# Reading antibody mutations against a Trm112 family protein

The surface this antibody covers on its target, a Trm112 family protein from Chromatiales, includes a helix rich in charged residues and alanines, the loop after it, a hydrophobic patch and part of the C-terminal tail. The binder is an Fv, a pair of heavy-chain and light-chain variable domains. Nothing here is measured: every structure and outcome is a computed prediction.

Target sequence: MIDRKLVEILRCPVTRQAVTVAPKDRLRELNAAIDAGELCHPDGRKVEAPLETALVTSDGSRIYPVRDGIPIMLADEAIVAAPETAQDA

Starting binder: VH: EVQLVESGGGLVQPGGSLRLSCAASGFTVSDKVIHWVRQAPGKGLEWVASINPYRGTTYYADSVKGRFTISADTSKNTAYLQMNSLRAEDTAVYYCARLRPPTLKPLMPGFGYWGQGTLVTVSS VL: DIQMTQSPSSLSASVGDRVTITCRASQDISNKLAWYQQKPGKAPKLLIYSASTLQSGVPSRFSGSRSGTDFTLTISSLQPEDFATYYCQQTYGRYPGITFGQGTKVEIK

Structure prediction before any mutation:
């Protein structure tokens, strides 16, 4: 489990927003969307692995994985929603 | 625009087989989870099967497991429900459905896209 | 599985009436609930998701609310086109956990 005091000082590397630990319900939703192939990194790569935990920016626009207790606070490892692939949708 | 169109319903005897089609337009069927939901006459909605083409996985309700097979054909942009060993209790309108586009809020919205349905009647 | 219990099973109301329909989840599902309208011979139409978020194109007379595991769909002033059956669906689970309420038929007097 990630230290709450550490989370208080972490900032998004792109927007400098504060981050919070995703609640269990939010994490379950994230993992369902990952399983469905509906989440991407900023470069368009699909997110492949399920999350054990994650950090969410204050506006909810970016999510960062925590792997083996280590926050992956890298801009290219952020998780964003995939662009809609339907025509004009 | 996203559209789903079911076809292949009809009258079939118990023990028979039928294949339903869900033709998709406005998106690539291999990019989205496709669901089949059925509704028996005068009854409510029951989820039947789903295909997750990203993971290559399929899921079935217990009531149809071992008898129904869901699949997709990317070249025709169509999902299928192969129904074997049909029983009277399988009589229903069968809908294909897809979630509305997720965002990071909300990630798990409801089914925003439905076809018009196709009737399957299983009767002697 | 998460069971969704709707009430009432049917109701009759006049144009202009305020109508409420309830749905109870068998466990905590957060705000993960959708409401659908289904008219005779038609596919269900998504009205509300996340308990209270109105789907685009749905009239503002429809609203949703949550209190714990109890969810309410409200039609503030019933219109003739609102004759339909309404279903809730929990969106907390996924396949093979997708479940719907049994439905509430709204009849116009």
């Amino acid at each position: 489990m990630i230290d709450r005091k550490l989370v208080e000082i972490l900032r998004c590397p792109v927007t400098r927003q504060a981050v919070t630990v995703a609640p269990k319900d939010r994490l379950r939703e994230l993992n369902a969307a990952i399983d469905a192939g509906e989440l991407c990194h900023p470069d368009g790569r699909k997110v492949e692995a399920p999350l054990e935990t994650a950090l969410v920016t204050s506006d909810g626009s970016r999510i960062y994985p925590v792997r083996d207790g280590i926050p992956i606070m890298l801009a290219d490892e952020a998780i964003v929603a995939a662009p809609e692939t339907a025509q004009d949708a | 625009e996203v559209q789903l169109v079911e076809s292949g319903g009809g009258l079939v005897q118990p023990g028979g087989s039928l294949r339903l089609s869900c033709a998709a337009s406005g998106f690539t069927v291999s990019d989205k989870v496709i669901h089949w939901v059925r509704q028996a006459p005068g009854k409510g909605l029951e989820w039947v099967a789903s295909i997750n083409p990203y993971r290559g996985t399929t899921y079935y309700a217990d009531s149809v497991k071992g008898r129904f097979t869901i699949s997709a054909d990317t070249s025709k942009n169509t999902a299928y429900l192969q129904m074997n060993s049909l029983r009277a209790e399988d009589t229903a309108v069968y809908y294909c459905a897809r979630l509305r586009p997720p965002t990071l809020k909300p990630l798990m919205p409801g089914f925003g896209y439905w076809g018009q349905g196709t009737l399957v009647t299983v009767s002697s | 599985d998460i069971q969704m219990t709707q009430s009432p099973s049917s109701l009759s109301a006049s144009v202009g009436d305020r109508v409420t329909i309830t749905c109870r989840a068998s466990q905590d599902i957060s705000n993960k609930l959708a409401w659908y309208q289904q008219k005779p011979g038609k596919a269900p139409k998504l009205l509300i998701y996340s308990a209270s978020t109105l789907q685009s194109g749905v009239p503002s007379r429809f609203s949703g609310s949550r209190s714990g595991t109890d969810f309410t769909l409200t039609i503030s002033s019933l219109q003739p086109e609102d004759f339909a059956t309404y279903y809730c669906q929990q969106t907390y689970g996924r396949y093979p956990g997708i479940t719907f309420g049994q439905g509430t038929k709204v009849e116009i007097k």

Numbering runs sequentially along each chain. Each trial is compared with the parent sequence, the best design up to that point.

## Heavy-chain K32R and L104M

Problem: Say we engineer heavy-chain K32R and L104M into the binder. Gain, loss, or no real change in binding?

Solution: A predicted gain, and both mutations are kept. In CDR-H1, Arg32 preserves the lysine's salt bridge to target Glu84. In CDR-H3, Met104 retains the backbone hydrogen bond to target Arg26 and rests against Ser61, Ile63 and Val80, trading Arg62 for Ala81. Flexible methionine may fit this patch better, but neither mutation is tested alone.

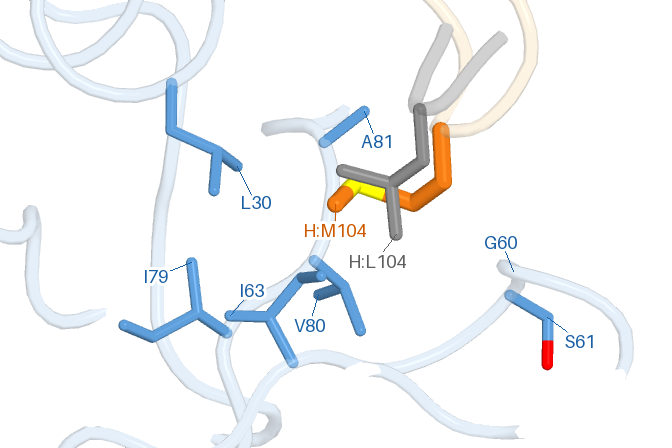
Heavy-chain L104M near target Ser61, Ile63, Val80 and Ala81, with the old side chain gray, the new one orange and target residues blue. Only one of the repeated predictions is pictured each time, with dashes for its possible hydrogen bonds; a bond that most other predictions lack is treated as absent in the text.

## Heavy-chain F27D

Problem: Could you assess whether heavy-chain F27D makes this a better or a worse binder?

Solution: A worse one, by prediction, so the parent sequence stays. Phe27 in CDR-H1 only grazes target Glu84, Thr85 and Gln87, and the variant has no reliable pose. Aspartate may repel Glu84, or the loop may need the ring for support.

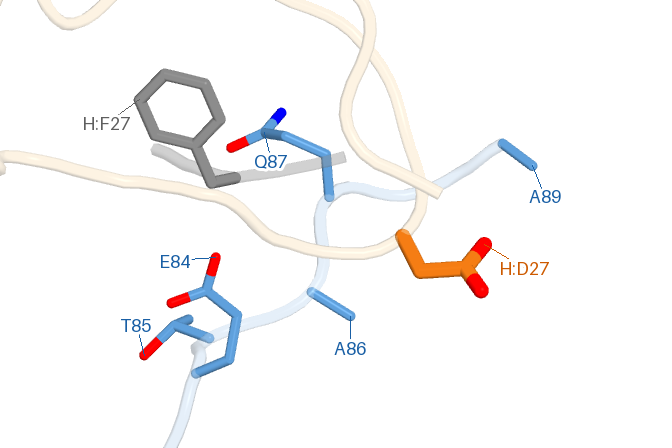
Heavy-chain F27D overlaid on the parent's pose, near target Glu84, Thr85 and Gln87.

## Heavy-chain P109V

Problem: Is binding lost with heavy-chain P109V?

Solution: No, it is predicted to improve, and Val109 is carried forward. Neither residue at this CDR-H3 position touches the target consistently, so contacts do not explain the gain. Removing proline's backbone constraint may let the loop settle differently.

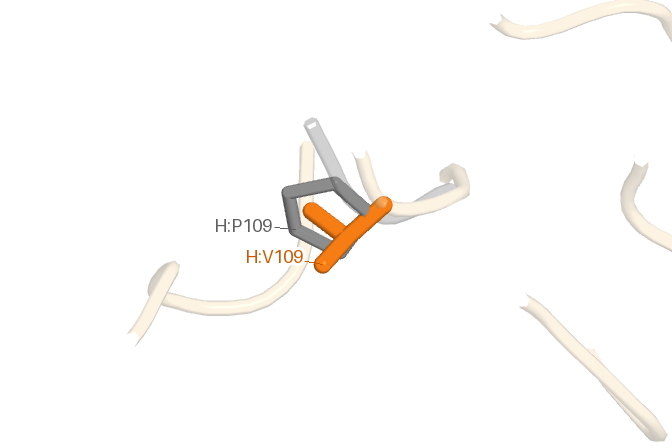
Heavy-chain P109V, with no target residue close enough to draw.

## Heavy-chain M108L and light-chain I98V

Problem: Suppose we introduce heavy-chain M108L and light-chain I98V. Gain, loss, or no real change?

Solution: A large predicted loss, and the pair is dropped. Met108 in CDR-H3 lies against target Glu29, while Ile98 in CDR-L3 has no lasting target contact. The variant's placement is uncertain, and this trial cannot assign blame to either mutation.

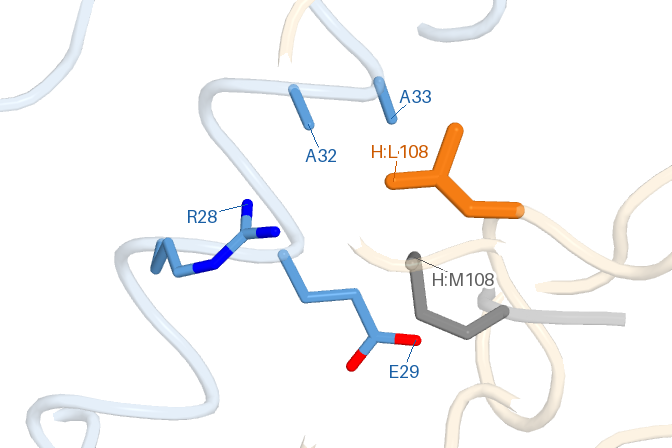
Heavy-chain M108L beside target Arg28, Glu29, Ala32 and Ala33.

## Light-chain K32E

Problem: Does light-chain K32E turn this into a better or a worse binder?

Solution: A far worse binder in the prediction, and it is discarded. Lys32 in CDR-L1 leans on target Glu29 and forms a salt bridge with it. No trustworthy pose emerges with glutamate, which probably turns that attraction into repulsion.

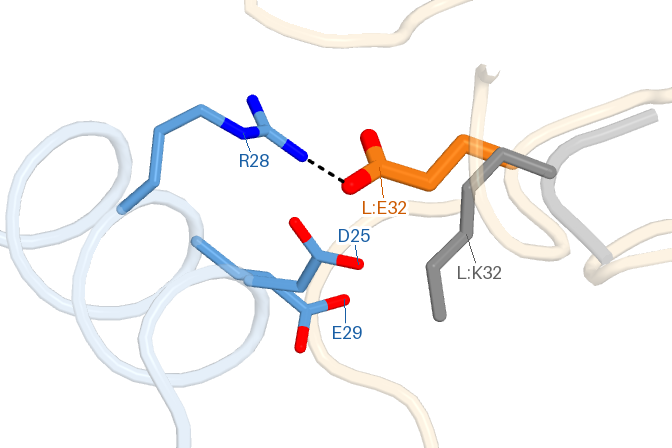
Light-chain K32E near target Asp25, Arg28 and Glu29.

## Heavy-chain D31W and light-chain P96Y

Problem: Is binding lost with heavy-chain D31W and light-chain P96Y?

Solution: Yes, predicted binding falls sharply, and neither is kept. Asp31 in CDR-H1 hydrogen-bonds to target Thr85, whereas Pro96 in CDR-L3 makes no stable contact. The variant cannot be placed confidently. Either bulky ring could be disruptive, and tryptophan also removes a hydrogen-bond acceptor.

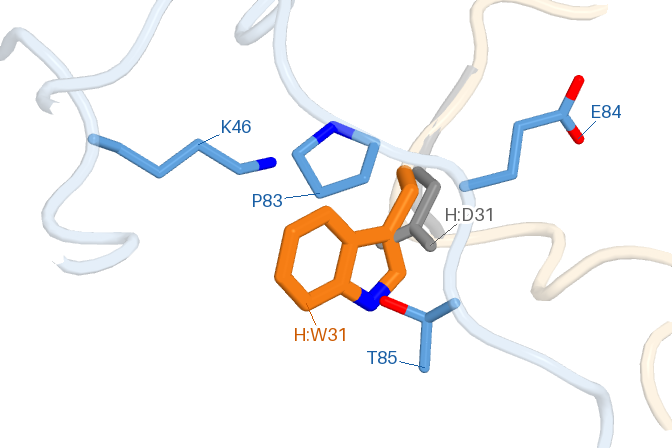
Heavy-chain D31W overlaid on the parent's pose, near target Lys46, Glu84 and Thr85.

## Heavy-chain L99N

Problem: Say we make heavy-chain L99N. Gain, loss, or no real change in binding?

Solution: A large computed loss, so Leu99 stays. This CDR-H3 leucine only brushes target Glu38, and asparagine holds no steady contact. Light-chain Arg94 gains a hydrogen bond to the backbone of target Ala32. These small changes do not explain the drop; leucine may help shape the loop.

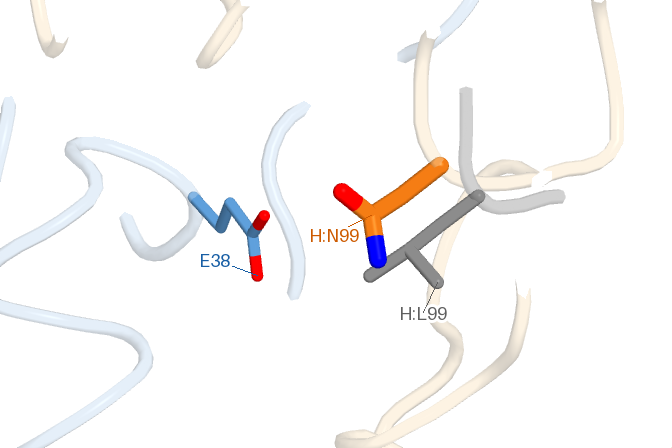
Heavy-chain L99N near target Glu38.

## Heavy-chain D31W and M108L

Problem: Could you judge whether heavy-chain D31W with M108L gives a better or a worse binder?

Solution: A much worse one is predicted, and the parent sequence stands. The mutations replace the residues touching target Thr85 and Glu29, respectively, and leave no dependable pose. Each has already appeared in a losing pair, so their effects remain entangled.

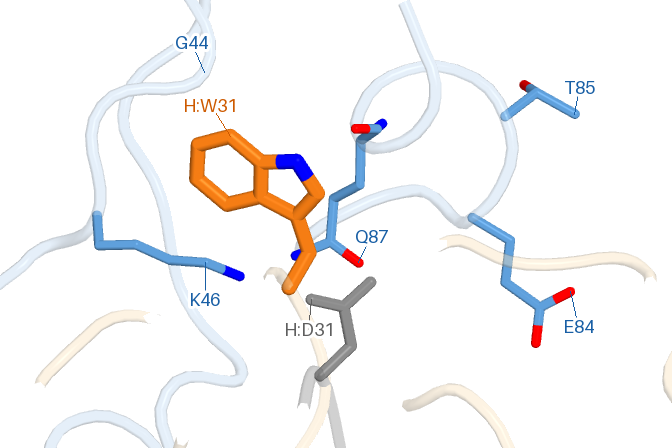
Heavy-chain D31W near target Lys46, Glu84 and Thr85.

## Heavy-chain P106D and M108L

Problem: Is binding lost with heavy-chain P106D and M108L?

Solution: No, the prediction shows a gain, and both join the parent sequence. Position 106 in CDR-H3 has no regular target contact before or after, and Leu108 rests on target Glu29 as methionine does. Light-chain Arg94 gains a hydrogen bond to the backbone of target Ala32, while heavy-chain Arg32 nears the like-charged target Lys46.

The contacts offer no clear explanation. Leu108 is evidently acceptable in this company, which casts suspicion on its earlier partners, though Asp106 might be compensating for it.

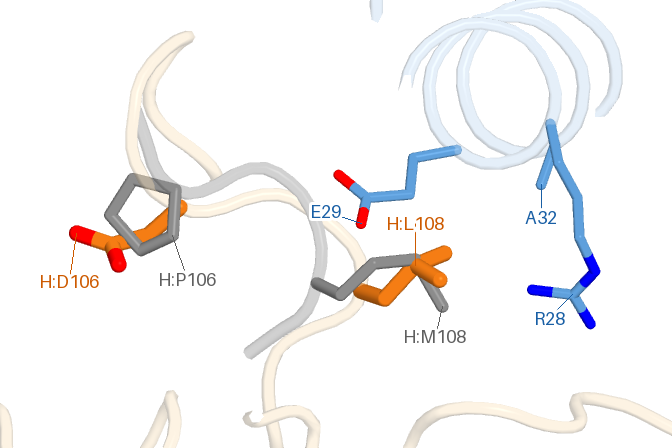
Heavy-chain P106D and M108L, with target Arg28, Glu29 and Ala32.

## Heavy-chain R98H

Problem: Suppose we engineer in heavy-chain R98H. Gain, loss, or no real change?

Solution: A predicted loss, so Arg98 remains. At the base of CDR-H3, it forms a salt bridge with target Glu84 that histidine, shorter and mostly neutral, does not reproduce. The pose shifts, adding CDR-H3 packing on target Ala32, Ala33 and Glu38 but giving up contacts with Asp35, Gly37 and Lys46. The missing charge pair is a plausible cause.

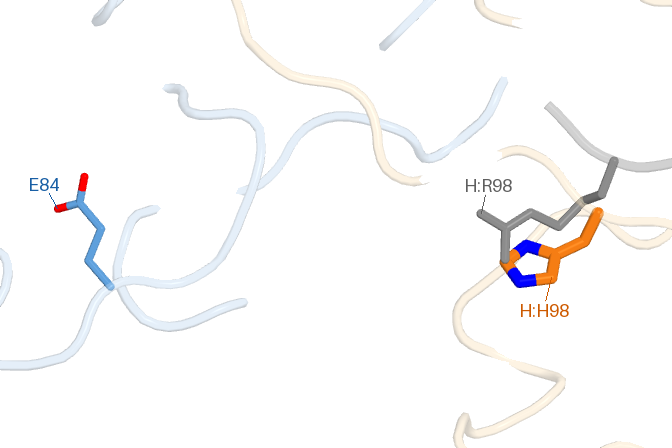
Heavy-chain R98H near target Glu84.

## Heavy-chain V33M

Problem: Does heavy-chain V33M make a better or a worse binder?

Solution: A better one, as modelled, and Met33 is adopted. Both side chains at this CDR-H1 position sit against target Ala36, but the longer methionine may adjust how the neighboring loops seat. Heavy-chain Arg32 gains a hydrogen bond to the backbone of target Pro83, Tyr54 gains one to Glu48, and Pro102 reaches Ala81. These apparently outweigh contacts lost with target Asp35, Gly37 and Lys46.

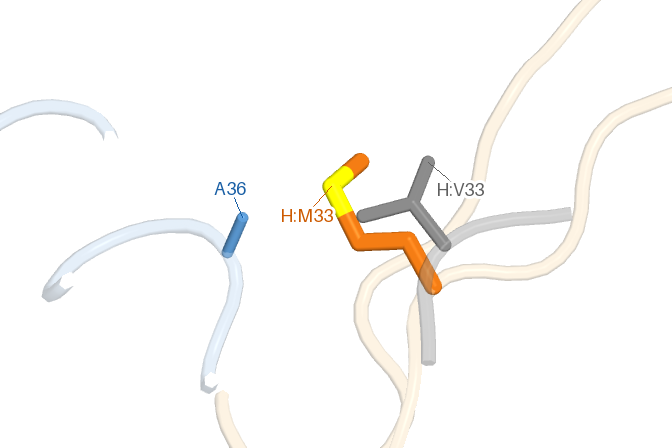
Heavy-chain V33M beside target Ala36.

## Heavy-chain P102V and L107F

Problem: Is binding lost with heavy-chain P102V and L107F?

Solution: Yes, predicted binding declines, and both CDR-H3 mutations are dropped. Val102 keeps proline's contact with target Glu38 but loses Ala81. Phe107 adds target Arg26, Leu30 and Ile63 to leucine's contacts with Glu29, Ala33 and Leu39. Meanwhile, heavy-chain Met104 leaves target Leu39, and Leu108 moves from Ala32 and Ala33 to Glu29. The ring may crowd its neighbors, or the loop may miss proline's rigidity.

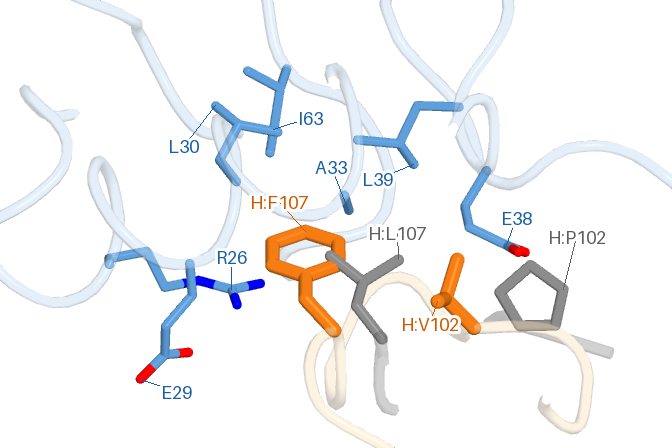
Heavy-chain P102V and L107F among target Arg26, Glu29, Leu30, Ala33, Glu38, Leu39 and Ile63.

## Light-chain G93R and P96Y

Problem: Say we add light-chain G93R and P96Y. Gain, loss, or no real change in binding?

Solution: A large predicted loss, and the pair is rejected. Neither CDR-L3 position engages the target steadily, before or after. Heavy-chain contacts rearrange, with Arg32 losing its bond to target Pro83 and Asn52 regaining one to Asp35. Glycine and proline often set a loop's turn, so the damage may be indirect.

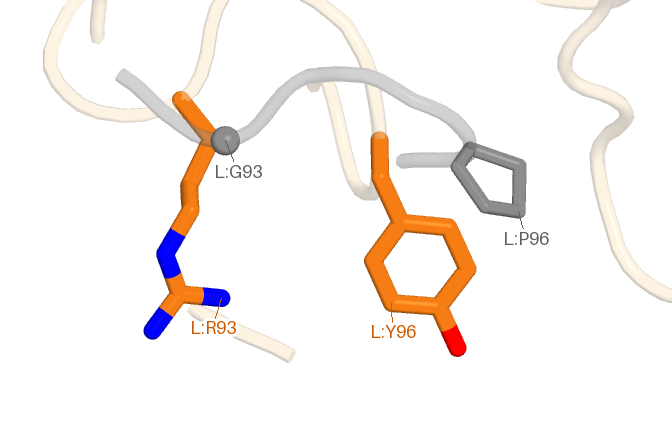
Light-chain G93R and P96Y, with no target residue near enough to show.

## Heavy-chain R32Y and M104E

Problem: Could you assess whether heavy-chain R32Y and M104E yield a better or a worse binder?

Solution: A far worse one is predicted, and neither is retained. In the parent sequence, Arg32 bonds to the backbone of target Pro83, and Met104 nestles among target Leu39, Ser61, Ile63, Val80 and Ala81. The variant lacks a credible pose. Placing a charge in that largely hydrophobic patch is probably costly, though the tyrosine may contribute too.

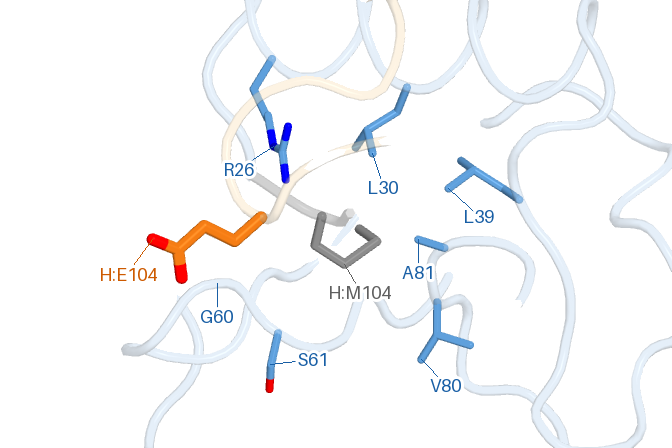
Heavy-chain M104E overlaid on the parent's pose, near target Leu30, Leu39, Ser61, Val80 and Ala81.

## Heavy-chain G26R and Y54T

Problem: Is binding lost with heavy-chain G26R and Y54T?

Solution: No, predicted binding is about the same, and the parent sequence is unchanged. Arg26 in CDR-H1 merely skims the target's tail around Thr85 to Gln87, much as glycine does. In CDR-H2, Thr54 gives up tyrosine's hydrogen bond to target Glu48 and only grazes it. That bond seems dispensable, unless the two mutations offset each other.

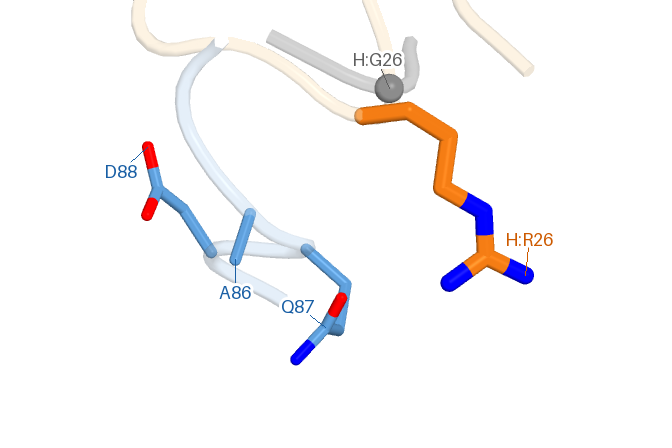
Heavy-chain G26R near target Ala86, Gln87 and Asp88.

## Heavy-chain L99Y and light-chain K32Y

Problem: Suppose we combine heavy-chain L99Y with light-chain K32Y. Gain, loss, or no real change?

Solution: A computed loss, so both are set aside. Like leucine, Tyr99 hardly touches target Glu38. Light-chain Tyr32 still lies against target Glu29 but replaces the salt bridge with a hydrogen bond. The pose moves, and heavy-chain contacts with target Leu39, Ala81 and Pro83 are lost as others form. Both positions have already fared badly when mutated alone, so either could be responsible.

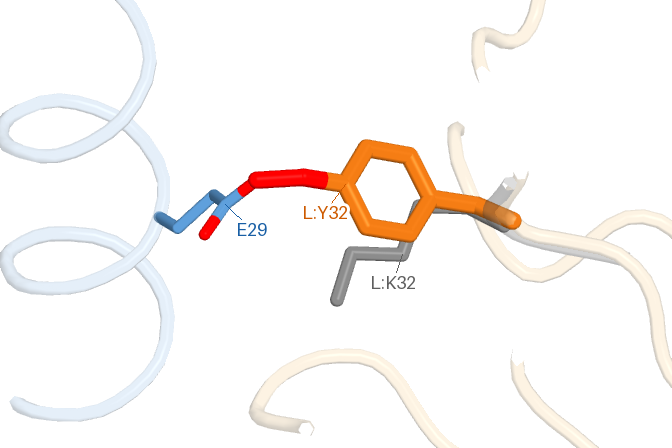
Light-chain K32Y beside target Glu29.

## Heavy-chain P101V

Problem: Does heavy-chain P101V give a better or a worse binder?

Solution: A worse one, by prediction, and Pro101 stays. Proline only just reaches target Glu84, whereas valine presses against it. The added contact does not explain a loss; CDR-H3 may depend on proline's stiffness here.

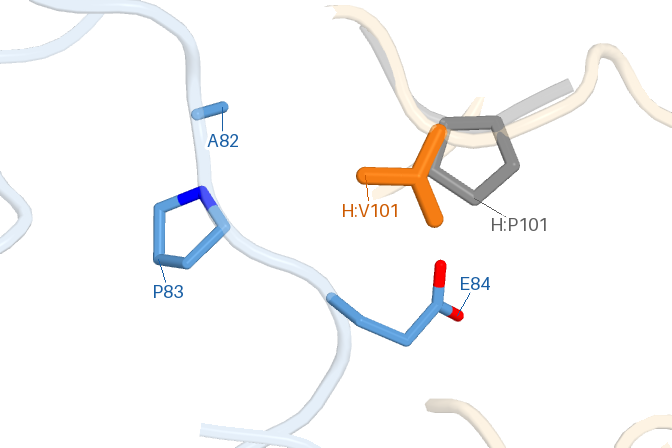
Heavy-chain P101V near target Ala82, Pro83 and Glu84.

## Light-chain R94P

Problem: Is binding lost with light-chain R94P?

Solution: No, it is predicted to be preserved, but without a gain the mutation is not adopted. Neither residue at this CDR-L3 position holds a steady target contact, which may explain the tolerance. Nearby light-chain Tyr92 stops packing against target Arg28 at little apparent cost.

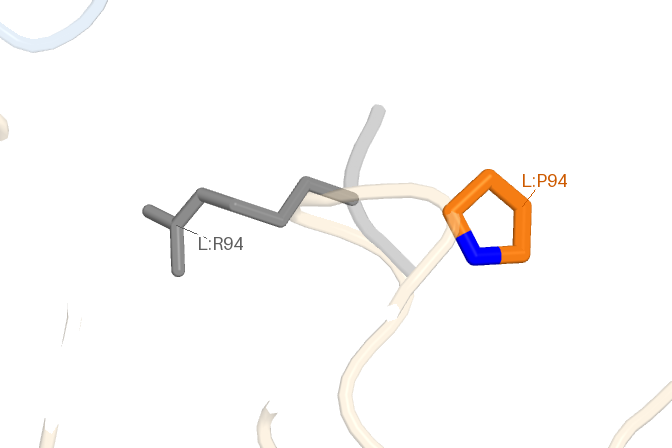
Light-chain R94P, with no target residue within drawing range.

## The final design

The best design comes from the V33M trial and carries heavy-chain K32R, V33M, L104M, P106D, M108L and P109V, with the light chain unchanged. It is predicted to bind far better than the starting design, with a confidently modelled interface.

Final binder: VH: EVQLVESGGGLVQPGGSLRLSCAASGFTVSDRMIHWVRQAPGKGLEWVASINPYRGTTYYADSVKGRFTISADTSKNTAYLQMNSLRAEDTAVYYCARLRPPTMKDLLVGFGYWGQGTLVTVSS VL: DIQMTQSPSSLSASVGDRVTITCRASQDISNKLAWYQQKPGKAPKLLIYSASTLQSGVPSRFSGSRSGTDFTLTISSLQPEDFATYYCQQTYGRYPGITFGQGTKVEIK

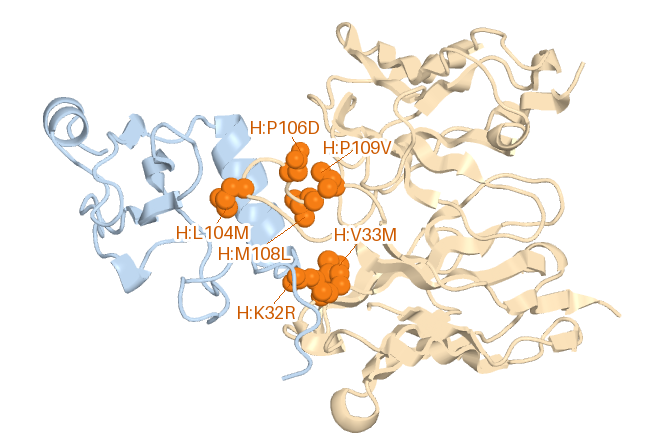
The final complex, with the target pale blue, the binder pale orange and side chains that differ from the start as orange spheres.

## What this target wants from a binder

The predictions favor a hydrophobic core supplied by the heavy chain. Met104 covers the patch around target Leu39, Ile63 and Val80, while Leu107, Leu108 and Met33 cover the helix at Ala32, Ala33 and Ala36.

Around that core, they favor positive side chains facing the target's acidic residues. Light-chain Lys32 pairs with target Glu29, and heavy-chain Arg55 with Asp35. Heavy-chain Arg98 fares better than histidine, although its bridge to target Glu84 is not a steady feature of the final model. Heavy-chain Asp31 and Arg32 add hydrogen bonds at target Lys46 and Pro83, and light-chain Tyr92 holds Arg28.

Residues with little contact also matter: the predictions prefer heavy-chain Phe27, Leu99, Pro101 and Val109 to the alternatives tried. They argue against a negative charge at light-chain 32 and, on evidence from paired mutations only, against glutamate at heavy-chain 104, tryptophan at heavy-chain 31 and tyrosine at light-chain 96. Extra contact alone is a poor guide, since variants with heavy-chain Val101 or Phe107 touch more at those positions yet are predicted to bind less well.